# Side-chain changes in a minibinder against a Sphingobacterium HMA domain protein

The target is an HMA domain-containing protein from Sphingobacterium, possibly a single domain of the full protein.

Target sequence: MDKDNTQYFDFKTLIFNVMEKYIFETMLINDDKIIQLEETLKKIPNIVTIKINRLSNGLILKLEALNIQAFEIALNLKQNGFSVERLYEE

Starting binder, 81 residues: PPNLSPEEQEEERAYILDNIEILEELIPRLKRNLPKKRVKLAAAIAAGDTDTATKTAAQIARAIRTIPRFERDLANYRAAL

Predicted complex (target, then binder):
Amino acid sequence: MDKDNTQYFDFKTLIFNVMEKYIFETMLINDDKIIQLEETLKKIPNIVTIKINRLSNGLILKLEALNIQAFEIALNLKQNGFSVERLYEE
Amino acid sequence: PPNLSPEEQEEERAYILDNIEILEELIPRLKRNLPKKRVKLAAAIAAGDTDTATKTAAQIARAIRTIPRFERDLANYRAAL
């Protein structure tokens, strides 16, 4: 009984306690490329939330992800033809 | 610009508000992060850590260019409401 409760709380804490927020910028404004970018991001299974804001000079990508680092996301995007820079670094 | 339908006007307003929201979040974070990066740069130079110094200097330069651009965008979006 106590073991099951402890195991459940530890599992839930590990899964939902560490959600990393990543914010990238790219100078991509072409509509077809933006669609391709979004589709590429959706294929990365560690990404939970994708929000793309289209500014006058480019895009802000606001991503929430688990168990993946910013450089891994940027590398995946680069391999698919997208150059991004992390906008905010702690 | 052409006359917008009521639906198109609401879509434009939602777009503007969305961008205001993210810029209001990002600008203060960039401003708070900048002095931390300046301290990191000074420490890297003092330690002779050329790789960290080069990366940190590039991050500072990017923030210095980005903050005023975002502030201008935010002001323009607020004026467009």

The site spans strands and neighboring loops. Target Ile23, Leu55, Ile60, Leu87 and Tyr88 offer nonpolar surface, among polar groups that include Glu25, Lys51, Asn53, Lys62, Glu85 and Glu89. The binder meets them with two helices.

All complexes here are models, and the outcomes are predicted from them, not measured. Each mutant is compared with the parent sequence, the best design up to that point.

## N19Q

Binder Asn19, on helix 1, hydrogen-bonds to target Asn53 and the Arg54 backbone and rests against Leu55. With glutamine here, the mutant ranks far lower and has no reliable bound model. The extra methylene probably pushes the amide past its partners.

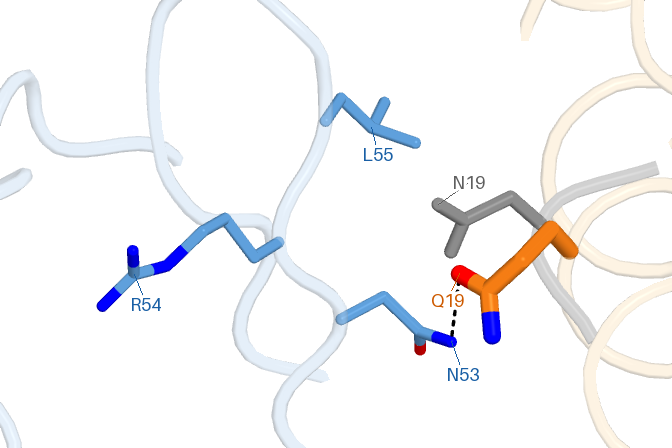
N19Q, with the old side chain gray, the new one orange, and target Asn53, Arg54 and Leu55 blue. In every panel, a dashed line is a polar contact in that particular model; the text follows the consensus of the predictions, so the two can differ.

## R62I

On helix 2, binder Arg62 forms a salt bridge with target Glu85. The isoleucine mutant scores below the parent sequence. Ile62 contacts target Glu85 and Leu87, while binder Arg65 takes over the bridge. A branched hydrocarbon may be a poor neighbor for the carboxylate.

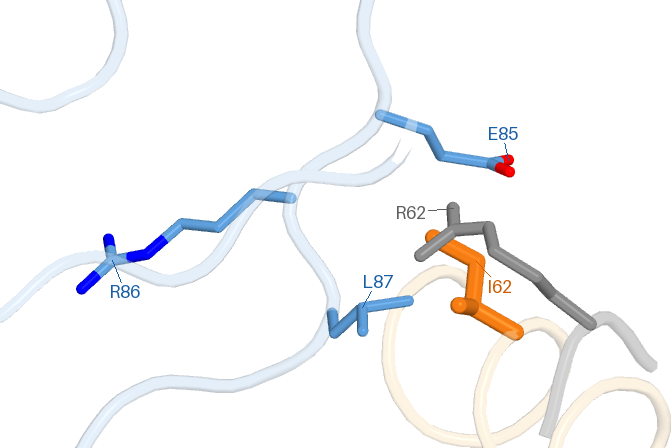
R62I beside target Glu85, Arg86 and Leu87.

## L30S

Binder Leu30 lies against target Leu87. Serine here is predicted to destabilize the complex, and the binder's placement becomes uncertain. A small polar group likely leaves the target leucine poorly covered.

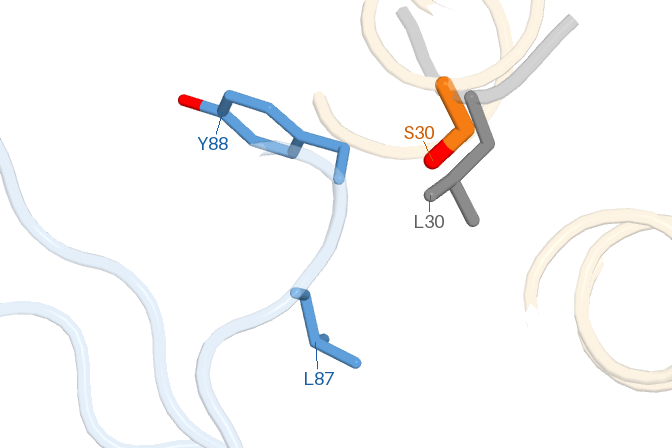
L30S with target Leu87 and Tyr88.

## N19W+R69H

These changes replace binder Asn19, which engages target Asn53 through Leu55, and binder Arg69, which pairs with target Glu25. The mutant is a far poorer predicted binder, without a dependable pose. Tryptophan is unlikely to reproduce the compact amide's hydrogen bonds, but its effect cannot be separated from that of R69H.

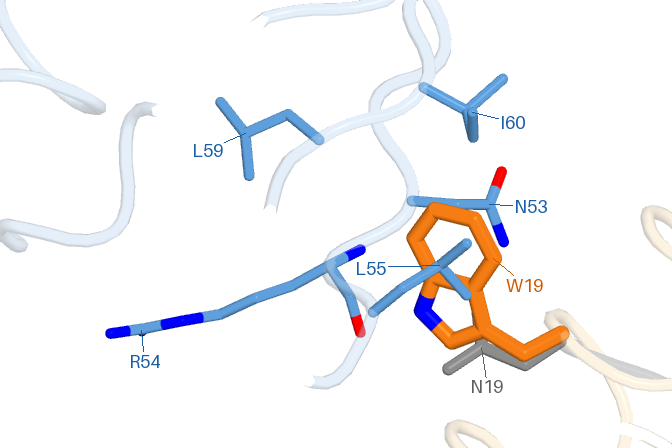
N19W laid onto the parent sequence's pose, near target Asn53, Arg54, Leu55 and Ile60.

## L26F

Binder Leu26, on helix 1, sits among target Ile23, Ile60 and Leu87. The phenylalanine mutant scores far below the parent sequence and cannot be placed with confidence. The rigid ring is probably too large for this space.

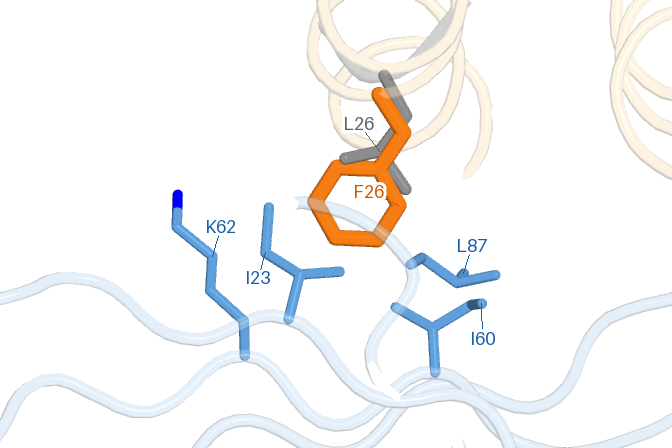
L26F among target Ile23, Ile60, Lys62 and Leu87.

## F70M

From helix 2, binder Phe70 reaches target Leu55, Ile60 and Leu87. With methionine, the design is predicted to bind worse, and its contacts are uncertain. A flexible chain presumably covers this patch less well than a broad ring.

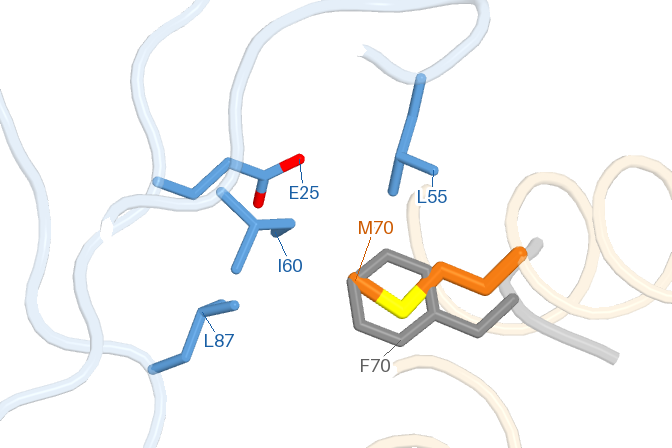
F70M facing target Glu25, Leu55, Ile60 and Leu87.

## I22L+L30I

Binder Ile22 touches target Asn53, Ile60 and Lys62, and binder Leu30 touches target Leu87. Swapping each for its isomer gives a mutant that ranks higher and becomes the parent sequence. Leu22 meets target Asn53 and Ile60, while Ile30 only grazes Leu87 and Tyr88. Shifted branching may improve the fit, though neither change can be credited alone.

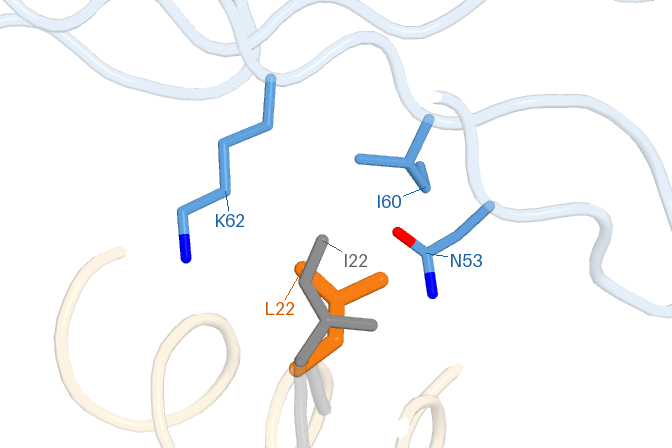
I22L against target Asn53, Ile60 and Lys62.

## D18S+D73T

Binder Asp18 forms a salt bridge with target Lys51 and a hydrogen bond to Asn53, and binder Asp73 hydrogen-bonds to target Ser56. The mutant ranks about level with the parent sequence, which is retained. Ser18 and Thr73 merely brush Asn53 and Ser56, respectively. Other contacts shift: binder Asn19 loses its bond to Asn53, and binder Tyr77 gains one to the Ser56 backbone. Either the aspartates contribute little or the rearrangements compensate.

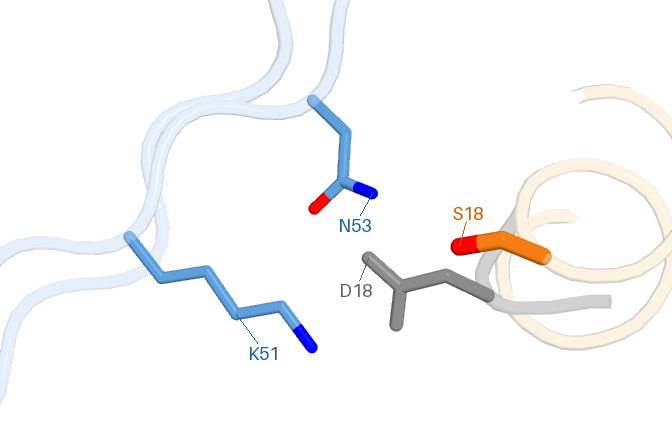
D18S near target Lys51 and Asn53.

## N33D

Binder Asn33 leans on target Tyr88 and hydrogen-bonds to the Glu89 backbone. Aspartate is predicted to stabilize the complex and is carried forward. It makes the same contacts, so these do not explain the gain, particularly beside an acidic loop. Elsewhere, binder Tyr15, Leu26 and Phe70 gain packing with target Arg54, Ile60 and Glu25, respectively, which may reflect a small shift in seating.

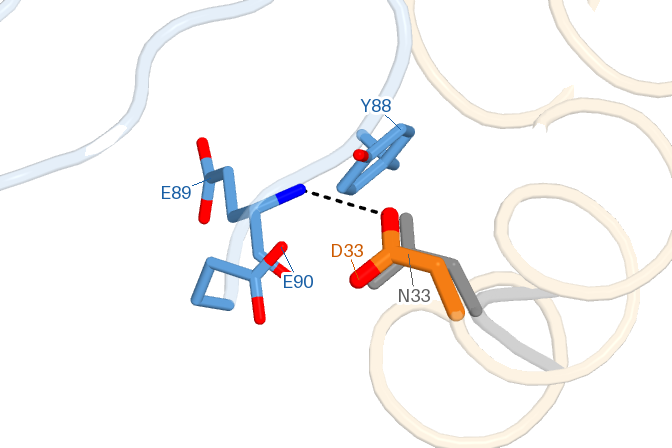
N33D alongside target Tyr88, Glu89 and Glu90.

## Q59E

Binder Gln59, on helix 2, makes only glancing contact with target Glu89. The glutamate mutant scores about the same and is not kept. Glu59 brings a like charge close to Glu89, but solvent may screen the repulsion at this edge of the interface.

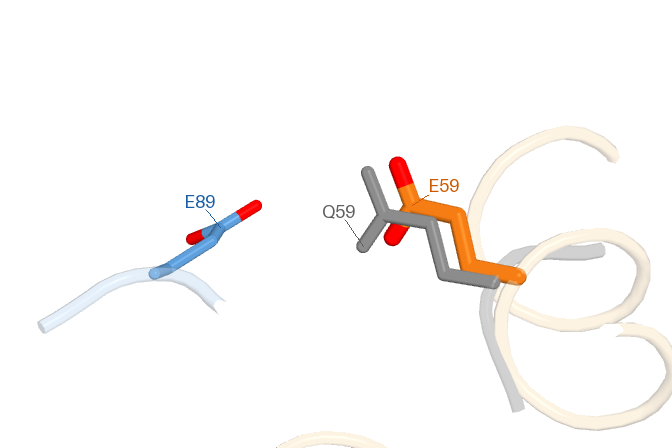
Q59E opposite target Glu89.

## D18Y

Tyrosine replaces binder Asp18, the partner of target Lys51 and Asn53. The mutant is predicted to bind far worse. Tyr18 touches and hydrogen-bonds to Asn53, but the salt bridge is gone, as is the packing of binder Tyr15 with target Arg54 and of binder Leu22 with target Lys62. Since D18S+D73T drops the same bridge without evident cost, bulk is the likelier cause.

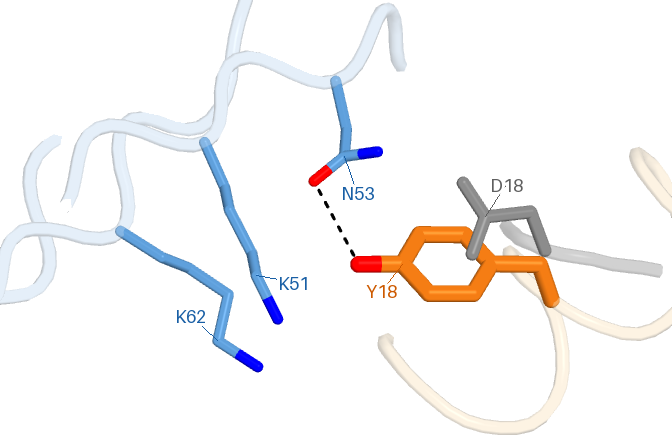
D18Y with target Lys51, Asn53 and Lys62.

## F70K

In the current parent sequence, binder Phe70 contacts target Glu25, Leu55 and Leu87. The lysine mutant ranks far lower. Lys70 forms a salt bridge with Glu25 and still reaches Leu55, but not Leu87, and binder Tyr15 and Leu26 also lose packing. Together with F70M, this suggests that the ring's nonpolar coverage is worth more than an added charge pair.

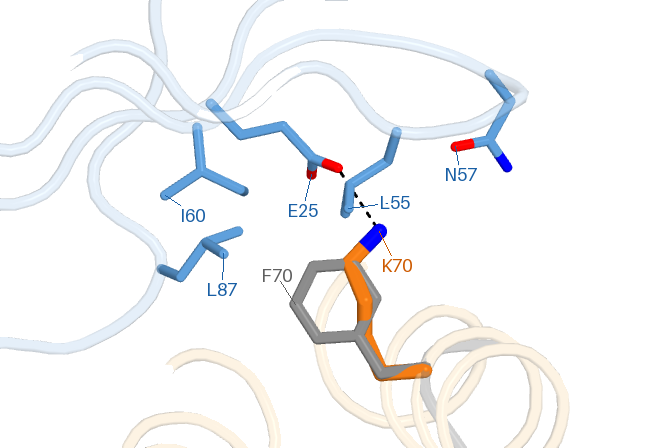
F70K amid target Glu25, Leu55, Asn57, Ile60 and Leu87.

## L26I

Binder Leu26 now rests on target Ile23 and Ile60. The isoleucine mutant is a better predicted binder and becomes the parent sequence. Ile26 contacts target Tyr88 instead, and binder Tyr15 loses its packing against target Arg54. The contacts do not clearly explain the gain, but the contrast with L26F suggests that a compact aliphatic shape fits best.

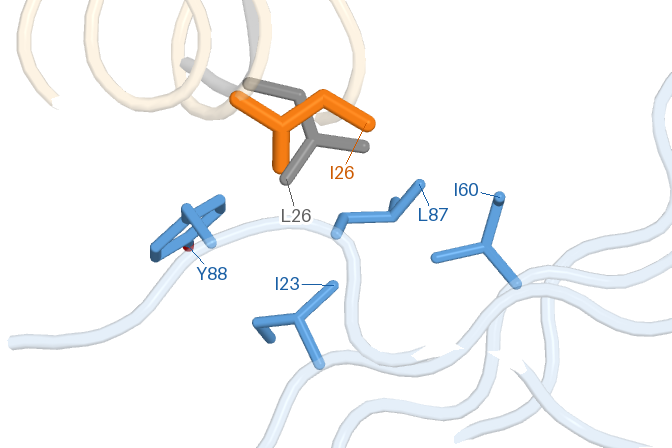
L26I with target Ile23, Ile60, Leu87 and Tyr88.

## L22F

Binder Leu22 fits against target Asn53, Ile60 and Lys62. Phenylalanine is predicted to destabilize the complex severely. The ring contacts target Ile23, Ile60 and Lys62 but leaves Asn53, and binder Phe70 loses target Ile60. Crowding in the hydrophobic center probably outweighs the new hydrogen bonds from binder Gln59 and Tyr77.

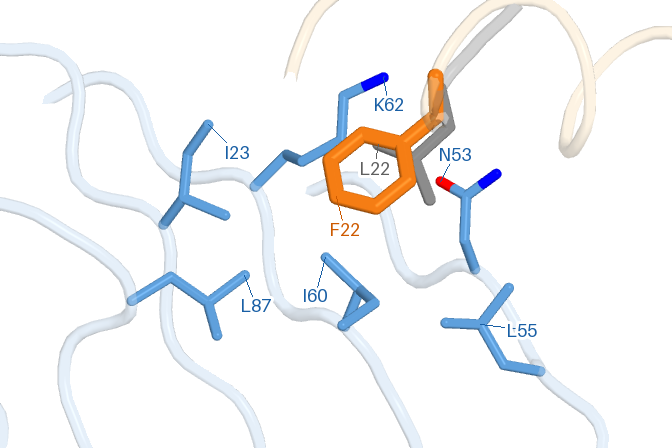
L22F among target Ile23, Asn53, Leu55, Ile60, Lys62 and Leu87.

## L22I+D33A

Binder Leu22 contacts target Asn53, Ile60 and Lys62, while binder Asp33 engages target Tyr88 and the Glu89 backbone. The double mutant scores below the parent sequence. Ile22 keeps Asn53 and Ile60, but Ala33 loses the hydrogen bond and scarcely reaches the loop. Binder Ile26 gains target Ile23, and binder Arg29 approaches the like-charged target Lys21. A looser hold on the loop is a plausible cause, although either change could be responsible.

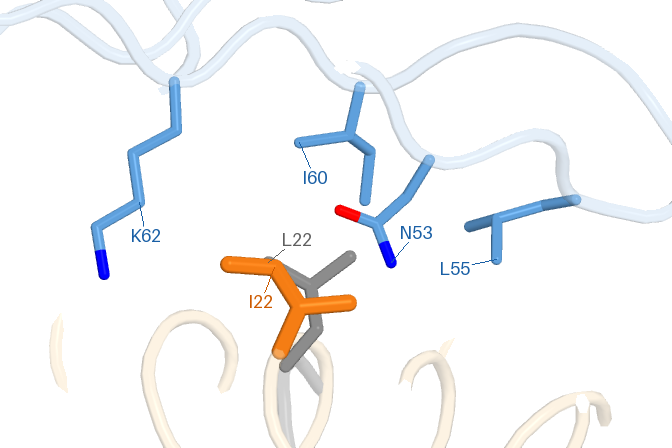
L22I beside target Asn53, Leu55, Ile60 and Lys62.

## R62N

Binder Arg62 lies along target Glu85 and forms a salt bridge with it. Asparagine leaves the ranking essentially unchanged, and the parent sequence stands. Asn62 makes only marginal contact with Glu85, and binder Asp33 loses its bond to the target Glu89 backbone. The bridge therefore seems dispensable, and the R62I result may owe more to isoleucine's shape or hydrophobicity, though the backgrounds differ.

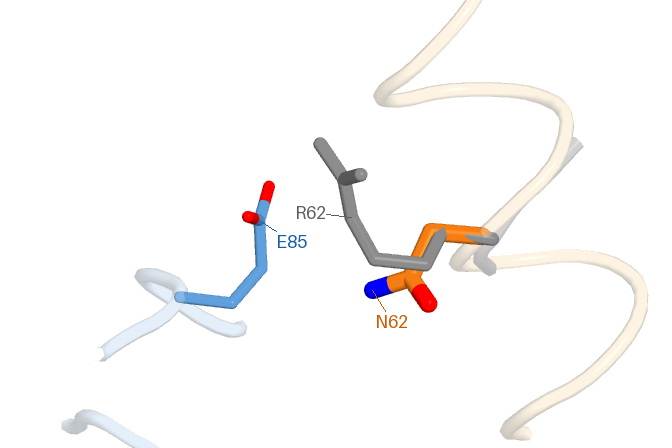
R62N next to target Glu85.

## I22L+L26I+L30I+N33D

The best design carries these four changes, all on helix 1. It ranks far higher than the starting binder, and its interface is modeled with confidence.

Final sequence: PPNLSPEEQEEERAYILDNIELLEEIIPRIKRDLPKKRVKLAAAIAAGDTDTATKTAAQIARAIRTIPRFERDLANYRAAL

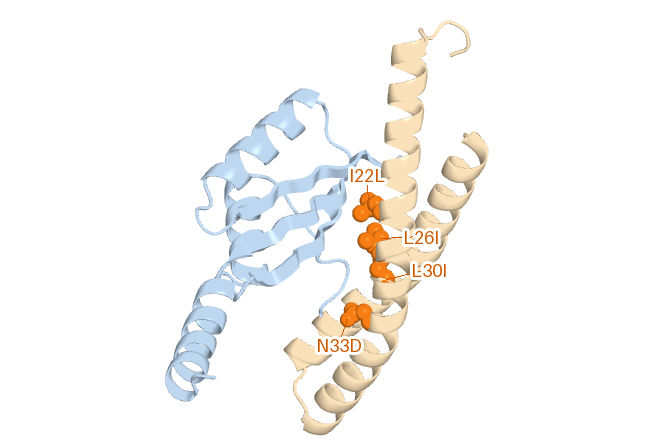
The whole final complex, with the target pale blue, the binder pale orange, and side chains that differ from the start as orange spheres.

## What this target wants from a binder

The predictions favor a closely fitted hydrophobic center. On helix 1, the best combination is Leu22 against target Asn53, Ile60 and Lys62, Ile26 against target Tyr88, and Ile30 against target Leu87. On helix 2, Phe70 covers target Leu55, Ile60 and Leu87, and neither methionine nor lysine matches it.

Among polar positions, they favor asparagine at binder position 19, bonding to target Asn53 and the Arg54 backbone, and aspartate at 33, beside target Tyr88 and Glu89. Binder positions 18, 59, 62 and 73 appear more forgiving of modest polar replacements. The salt bridges from binder Glu25, Arg29, Lys37 and Arg69 to target Lys62, Glu90, Glu89 and Glu25, respectively, are present in the final model but are not tested individually.

The predictions argue against aromatic rings at binder positions 18, 22 and 26, a longer side chain at 19, serine at 30 and isoleucine at 62. Across the series, side-chain size and shape appear to matter more to predicted binding than an extra salt bridge.